Scientist: The target is a YdhG-like domain-containing protein.

Target sequence: MPDKTTFDVTFKTLRGILKPHAKRLLVQADTPALYTLALRDVNDRVGRPMFFGCVRKGKAYVSYHLMGFYGNPGLVKKLSPGLRKRMQGKTCFNFTTIDPDHVKELTAVTKRSVARFNKKTLEKILPW

Starting minibinder: MKRKRLLKLLEMFKEIGKDWYKDTRNYYKAKSKEDRNAIEDELDNLQIDYEFVYYEMVAVLESE

Predicted structure:
Amino acid sequence: MPDKTTFDVTFKTLRGILKPHAKRLLVQADTPALYTLALRDVNDRVGRPMFFGCVRKGKAYVSYHLMGFYGNPGLVKKLSPGLRKRMQGKTCFNFTTIDPDHVKELTAVTKRSVARFNKKTLEKILPW
Amino acid sequence: MKRKRLLKLLEMFKEIGKDWYKDTRNYYKAKSKEDRNAIEDELDNLQIDYEFVYYEMVAVLESE
């Protein structure tokens, strides 16, 4: 099991990447183990705001999700090899600790995701 | 447009399924609690992507 202090610091650090965007987005969860953002102006099938991304504490990882990576392989290509090694699938990164350089990368990618993953561009990224 | 959108979502669904199969096999073979915990987290992560893609596919079909 990862060290609890490192795990909590990792979660708070990653949450800090998402939190500045909460004003443009909608906070759907805010607990010590989960921070979830959704789109304000786009709803899913059941009328809930569409999932944008989250950070969550698991048993082995703190995981960071960005749905804006779907349909945008150019964002992945800009990531350092070290950060790409942390990817699971197309949208998720798994961390046991966090590197300040990876925080910078995720901060930049998250800003781009907010700008691109919205009502105006959603069809281009995730076709309806 | 709907057909192209559905095909793209189905490709995403296919990739999730491949990763799910891989993680399920590895979970069964895992020799430590730590490895099983890591795979469980990976499966939970896949569930998030699965629900997103599934509900979007349903939305495309229902919009007709």

None of these binders has been made or assayed, so all structures and binding effects are predictions.

The first round is p.Asp44Glu, where the binder's aspartate only grazes target Arg56. Is this a predicted gain-of-binding variant?

Colleague: No, modelled binding is neutral, so the starting design remains our reference. The longer glutamate rests against Arg56, apparently to little benefit.

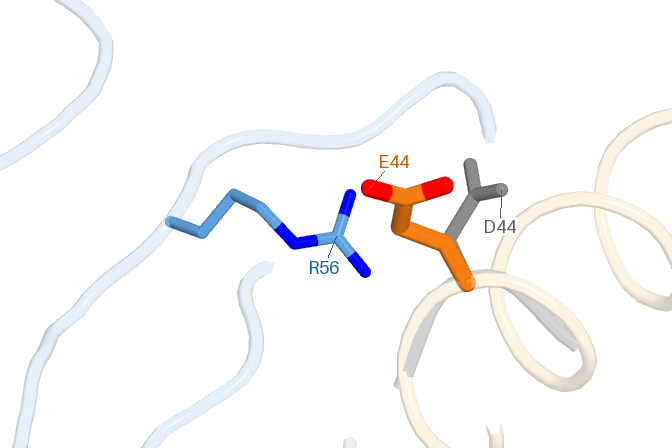
p.Asp44Glu beside target Arg56, with the old side chain gray, the new one orange and target residues blue. In every panel, a dashed line is a polar contact in that particular model; a bond that most other predictions lack is treated as absent in the text.

Scientist: Next is p.Lys8Leu/p.Val53Ser/p.Glu62Tyr. The original residues respectively touch target Pro127, brush Tyr70 and form a salt bridge with Arg45. Stronger or weaker?

Colleague: Weaker, by prediction. Binder Leu8 has no stable partner, Ser53 still brushes the tyrosine, and Tyr62 hardly reaches the arginine. Losing the charge pair may matter, but no substitution is isolated.

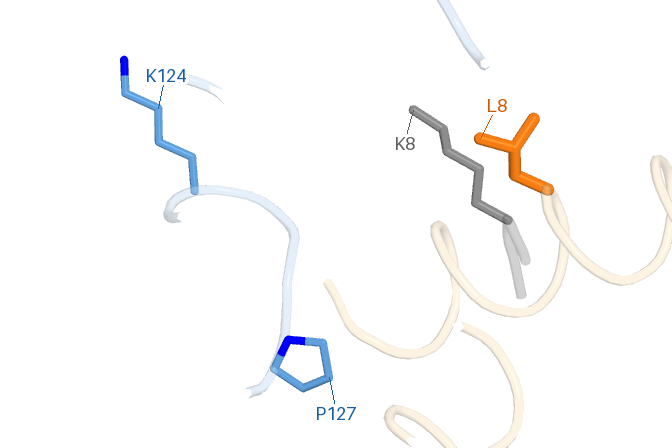
p.Lys8Leu with target Lys124 and Pro127.

Scientist: In p.Leu9Phe/p.Ile16Thr/p.Glu62Arg, the old leucine and isoleucine skim target Pro127 and Tyr70, while the glutamate pairs with Arg45. Does this strengthen binding?

Colleague: No, computed binding gets weaker. Binder Phe9 meets target Pro127 and Trp128, but the other two make no lasting contact. Placing arginine near arginine may contribute through repulsion.

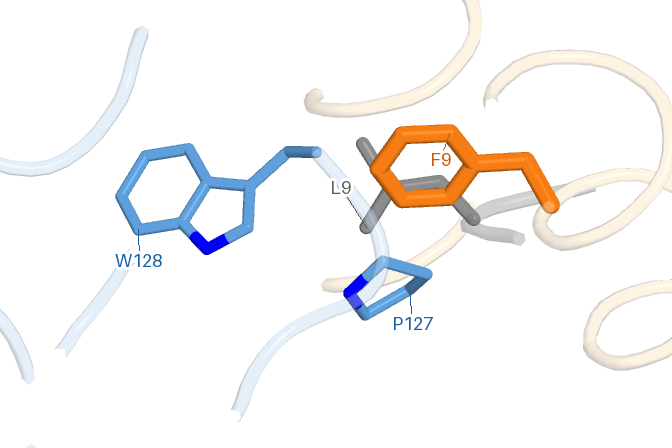
p.Leu9Phe with target Pro127 and Trp128.

Scientist: Does p.Met1Glu, at a binder loop residue with no regular target contact, count as a gain?

Colleague: No, it is predicted to be neutral. The glutamate finds no partner either, which probably explains it.

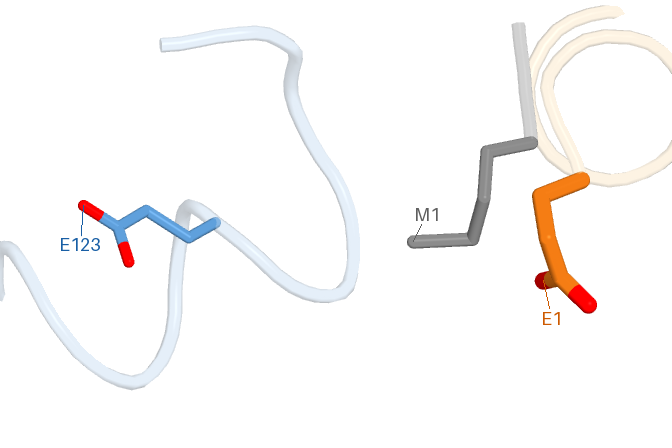
p.Met1Glu with target Glu123.

Scientist: Binder Asn45, in helix 2, hydrogen-bonds to target Arg56, Ser63, His65, Gln88 and Asn94. Is p.Asn45Lys stronger or weaker?

Colleague: Far weaker in the prediction, with no reliable bound arrangement to inspect. A compact amide can both donate and accept hydrogen bonds, whereas a long, positive lysine probably cannot fit this polar network.

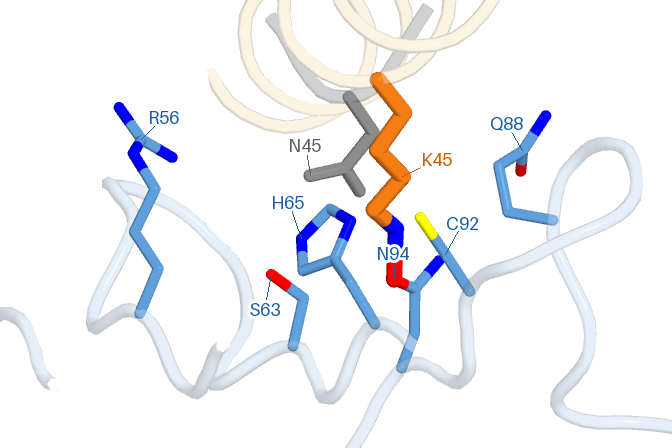
p.Asn45Lys with target Arg56, Ser63, His65, Gln88, Cys92 and Asn94.

Scientist: Take p.Met12Leu/p.Asn37Asp/p.Phe52Ile. The methionine touches target Tyr70, the asparagine Lys59, and the phenylalanine Met50, Met67, Tyr70, Phe117 and Leu126. Does binding strengthen?

Colleague: No, it is expected to stay about the same. The leucine adds target Lys90, the aspartate keeps Lys59, and the isoleucine retains only Met67 and Tyr70. Gains and losses may cancel.

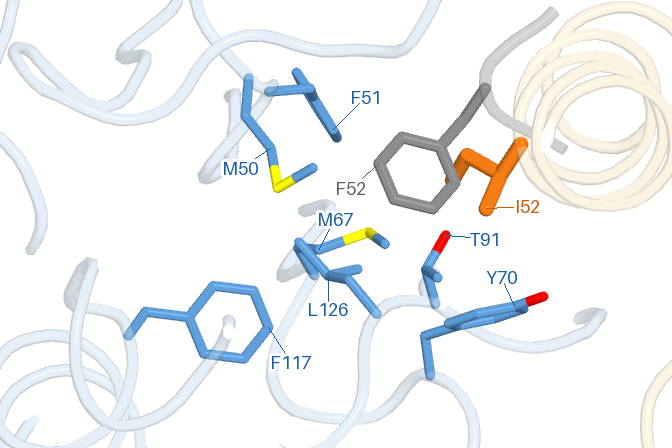
p.Phe52Ile with target residues including Met50, Met67, Tyr70, Phe117 and Leu126.

Scientist: Is p.Met12Leu alone, at that helix 1 contact with target Tyr70, a gain-of-binding variant?

Colleague: Yes, it gains predicted binding and becomes the reference. The leucine lies against target Tyr70, Lys90 and Trp128. Binder Leu9 also reaches that tryptophan, and binder Glu15 forms a salt bridge with the lysine. The branched side chain may seat helix 1 better.

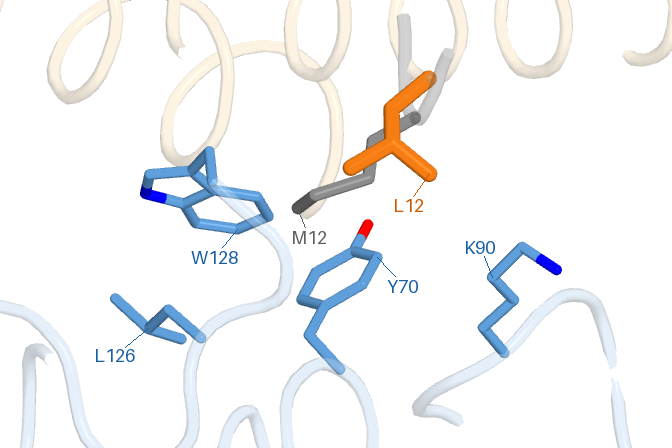
p.Met12Leu with target Tyr70, Lys90, Leu126 and Trp128.

Scientist: Now add p.Phe52Ile. The ring currently contacts target Met50, Met67, Tyr70, Phe117 and Trp128. Stronger or weaker?

Colleague: Weaker, as modelled. Isoleucine keeps just Met67 and Tyr70, and binder Arg5 and Leu9 lose the tryptophan. With these neighbours, the smaller side chain seems to underfill the hydrophobic patch.

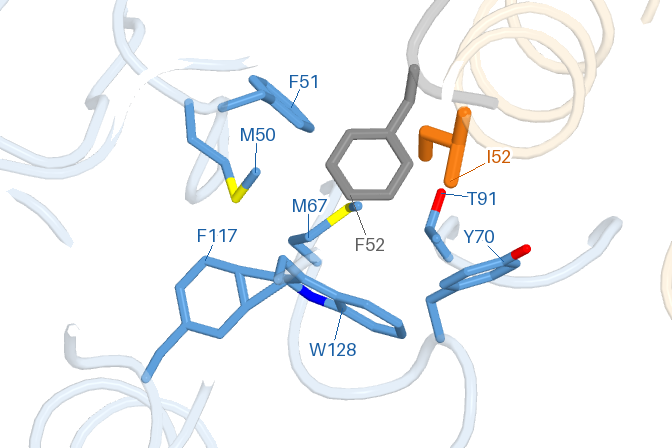
p.Phe52Ile with target residues including Met50, Met67, Tyr70, Phe117 and Trp128.

Scientist: Binder Leu9, in helix 1, leans on target Trp128. Does p.Leu9Ser strengthen binding?

Colleague: No, predicted binding weakens. Serine only grazes target Tyr70, and binder Arg5 and Leu12 also lose the tryptophan. A small polar group probably cannot support that nonpolar cluster.

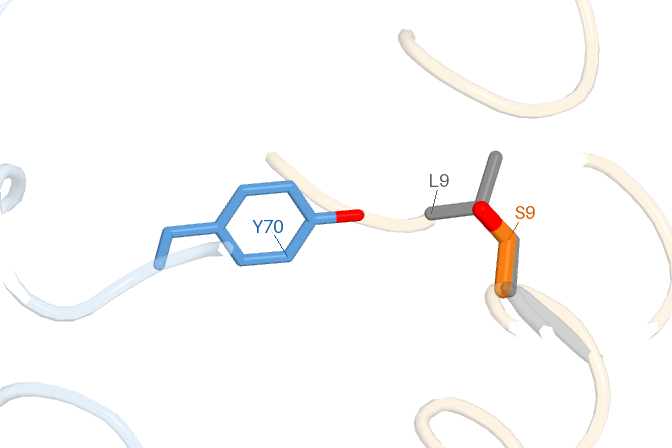
p.Leu9Ser near target Tyr70, with the old binder overlaid on the new pose.

Scientist: Consider p.Leu9Asn/p.Leu12Glu/p.Glu15Thr. Between them, the old residues hold target Trp128, Tyr70 and Lys90. Is this a gain?

Colleague: No, it loses computed binding. Binder Glu12 takes over the salt bridge to target Lys90, while binder Asn9 and Thr15 have no steady partners. The relocated charge pair probably cannot replace the leucines' packing against aromatic rings.

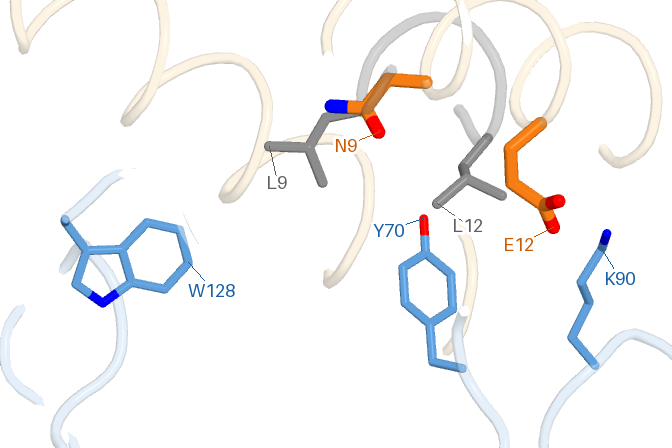
p.Leu12Glu/p.Leu9Asn with target Tyr70, Lys90 and Trp128.

Scientist: In p.Glu42Ile/p.Phe52Pro/p.Glu56Val, the originals respectively contact target Gln88, the hydrophobic patch around Met67, and Trp128. Stronger or weaker?

Colleague: Far weaker, the prediction says. The isoleucine touches target Tyr61 and Gln88, the proline Phe51 and Met67, and the valine Leu126. Proline is a plausible culprit, since it removes the aromatic ring and may distort helix 2, but its effect is not isolated.

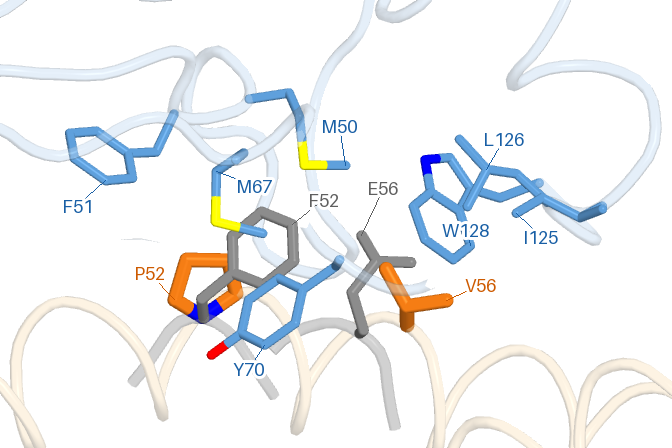
p.Phe52Pro/p.Glu56Val with target residues including Phe51, Met67, Leu126 and Trp128.

Scientist: Does p.Asp44Gly, where the binder just brushes target Arg56, strengthen binding?

Colleague: No, modelled binding stays about level, and the reference stands. Glycine's contact is equally marginal, suggesting this side chain contributes little here.

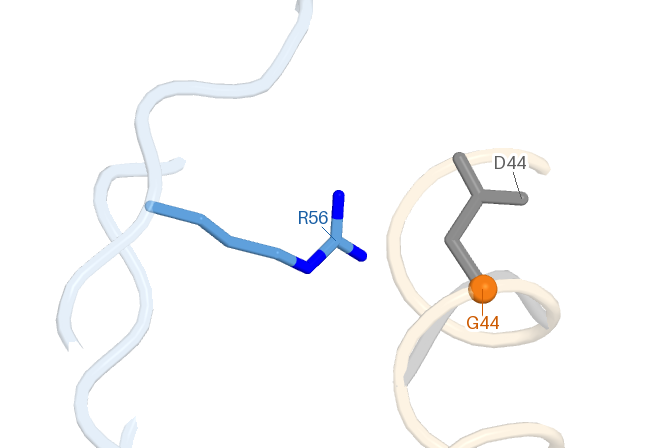
p.Asp44Gly with target Arg56.

Scientist: Binder Glu56, in helix 2, touches and hydrogen-bonds to target Trp128. Should p.Glu56Leu be considered a gain?

Colleague: Yes, it gains predicted binding and joins p.Met12Leu in the reference. The leucine meets target Leu126, while binder Tyr55 picks up target Asn43 and Asp44. A nonpolar side chain probably suits this greasy surface better than a charge.

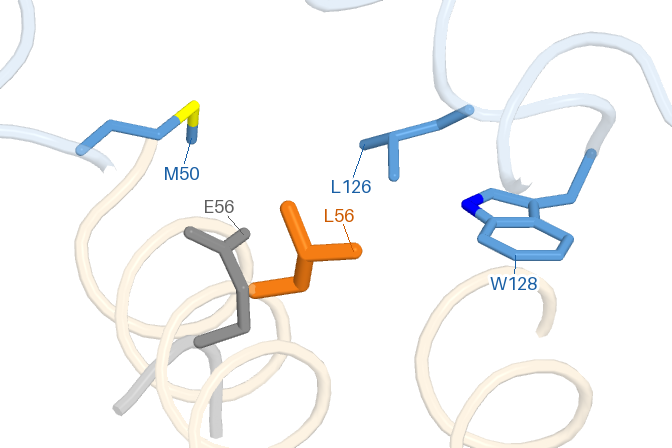
p.Glu56Leu with target Met50, Leu126 and Trp128.

Scientist: Binder Val53 now sits against target Tyr70. Is p.Val53Ala stronger or weaker?

Colleague: Weaker, by computation. Alanine no longer holds the ring, although binder Leu56 now touches it. The lost valine contact may matter in this particular setting.

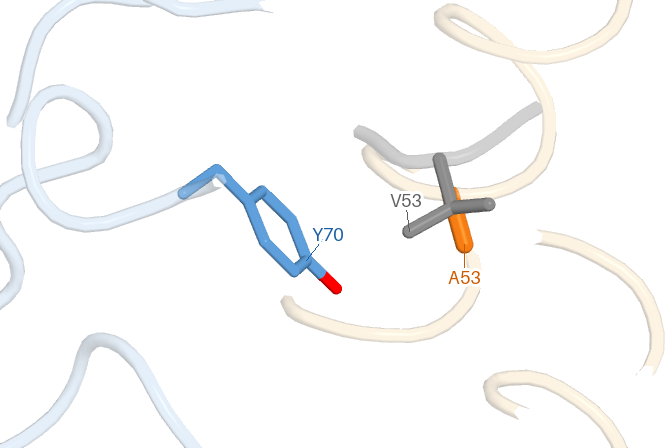
p.Val53Ala with target Tyr70.

Scientist: Next is p.Phe52Ile/p.Val53Gly/p.Tyr55Gln. The phenylalanine contacts target Met50, Phe51, Met67, Tyr70 and Phe117, the valine Tyr70, and the tyrosine Asn43, Asp44 and Met50. Does this strengthen binding?

Colleague: Yes, predicted binding strengthens, and all three enter the reference. Binder Gln55 hydrogen-bonds to target Asp44 and the backbone of Pro49 and Phe51. The isoleucine contacts target Phe51, Met67, Tyr70 and Thr91, while the glycine scarcely reaches Tyr70.

Glutamine's amide may anchor that target loop, letting the smaller neighbours fit differently. Shrinking position 52 or 53 alone hurt earlier, so context seems important, but no single substitution can take the credit.

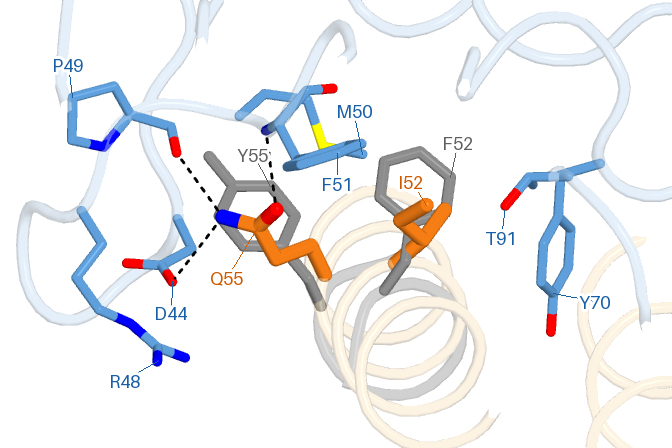
p.Tyr55Gln/p.Phe52Ile with target residues including Asp44, Pro49, Phe51, Tyr70 and Thr91.

Scientist: Binder Glu42 touches target Gln88 and hydrogen-bonds to it through the binder backbone. Is p.Glu42Lys a gain-of-binding variant?

Colleague: No, it is computed to be neutral and is not kept. Lysine preserves both interactions and adds target Tyr61. A backbone bond needs no particular side chain, which may explain the tolerance of charge reversal.

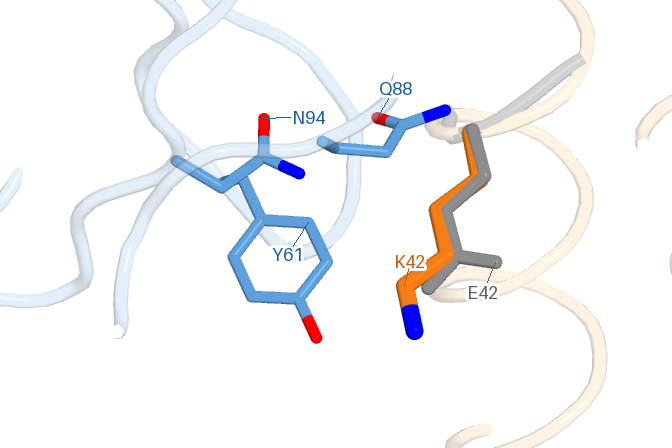
p.Glu42Lys with target Tyr61, Gln88 and Asn94.

Scientist: Binder Glu51, in helix 2, has no persistent target contact. Is p.Glu51Asn stronger or weaker?

Colleague: Neither; predicted binding is about equal, so the reference stays. Asparagine also goes unpartnered, probably leaving little to change.

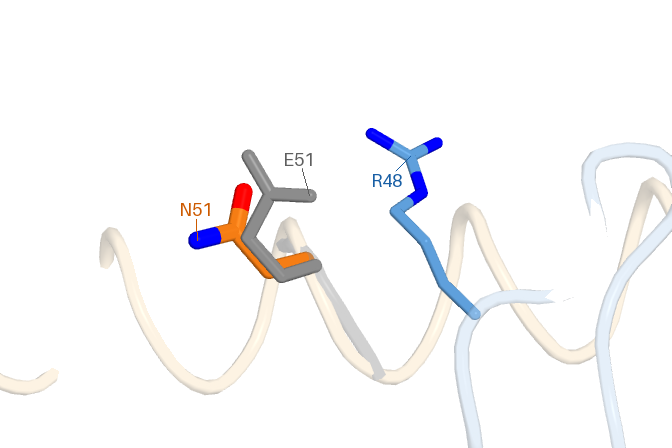
p.Glu51Asn with target Arg48.

Scientist: Which design is best overall?

Colleague: The one carrying p.Met12Leu/p.Phe52Ile/p.Val53Gly/p.Tyr55Gln/p.Glu56Leu. It is predicted to bind far better than the start, with a confidently modelled interface.

Final sequence: MKRKRLLKLLELFKEIGKDWYKDTRNYYKAKSKEDRNAIEDELDNLQIDYEIGYQLMVAVLESE

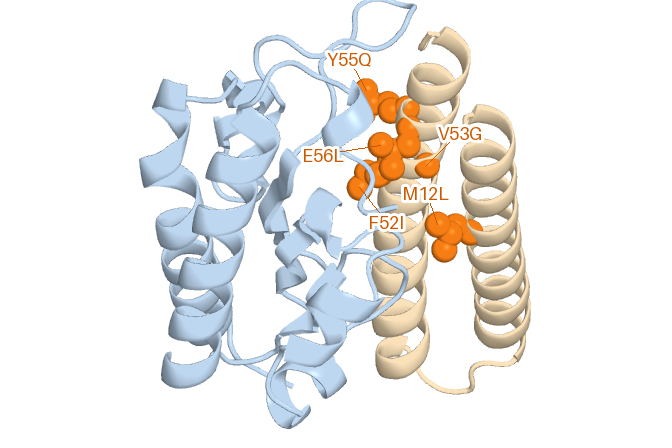
The whole final complex, with the target pale blue, the binder pale orange and side chains that differ from the start as orange spheres.

Scientist: What does this target want from a binder?

Colleague: The predictions favor a polar anchor beside a hydrophobic patch. On binder helix 2, keep the compact amide of Asn45. Binder Asp41 and Asp49 also hydrogen-bond to target loops, though neither was varied. Further along, they favor nonpolar side chains at binder positions 52 and 56, against target Met67, Tyr70 and their neighbours. Binder Ile52 and Gly53 are favored as a package with the hydrogen-bonding Gln55.

On helix 1, they favor leucines at 9 and 12 around target Trp128, with binder Glu15 paired to target Lys90. Binder positions 1, 42, 44 and 51 tolerate the single substitutions tried.

Avoid lysine at 45, polar replacements for those two leucines, and shrinking 52 or 53 in isolation. Proline within helix 2 and replacing binder Glu62 also look risky, though both appear only in combinations.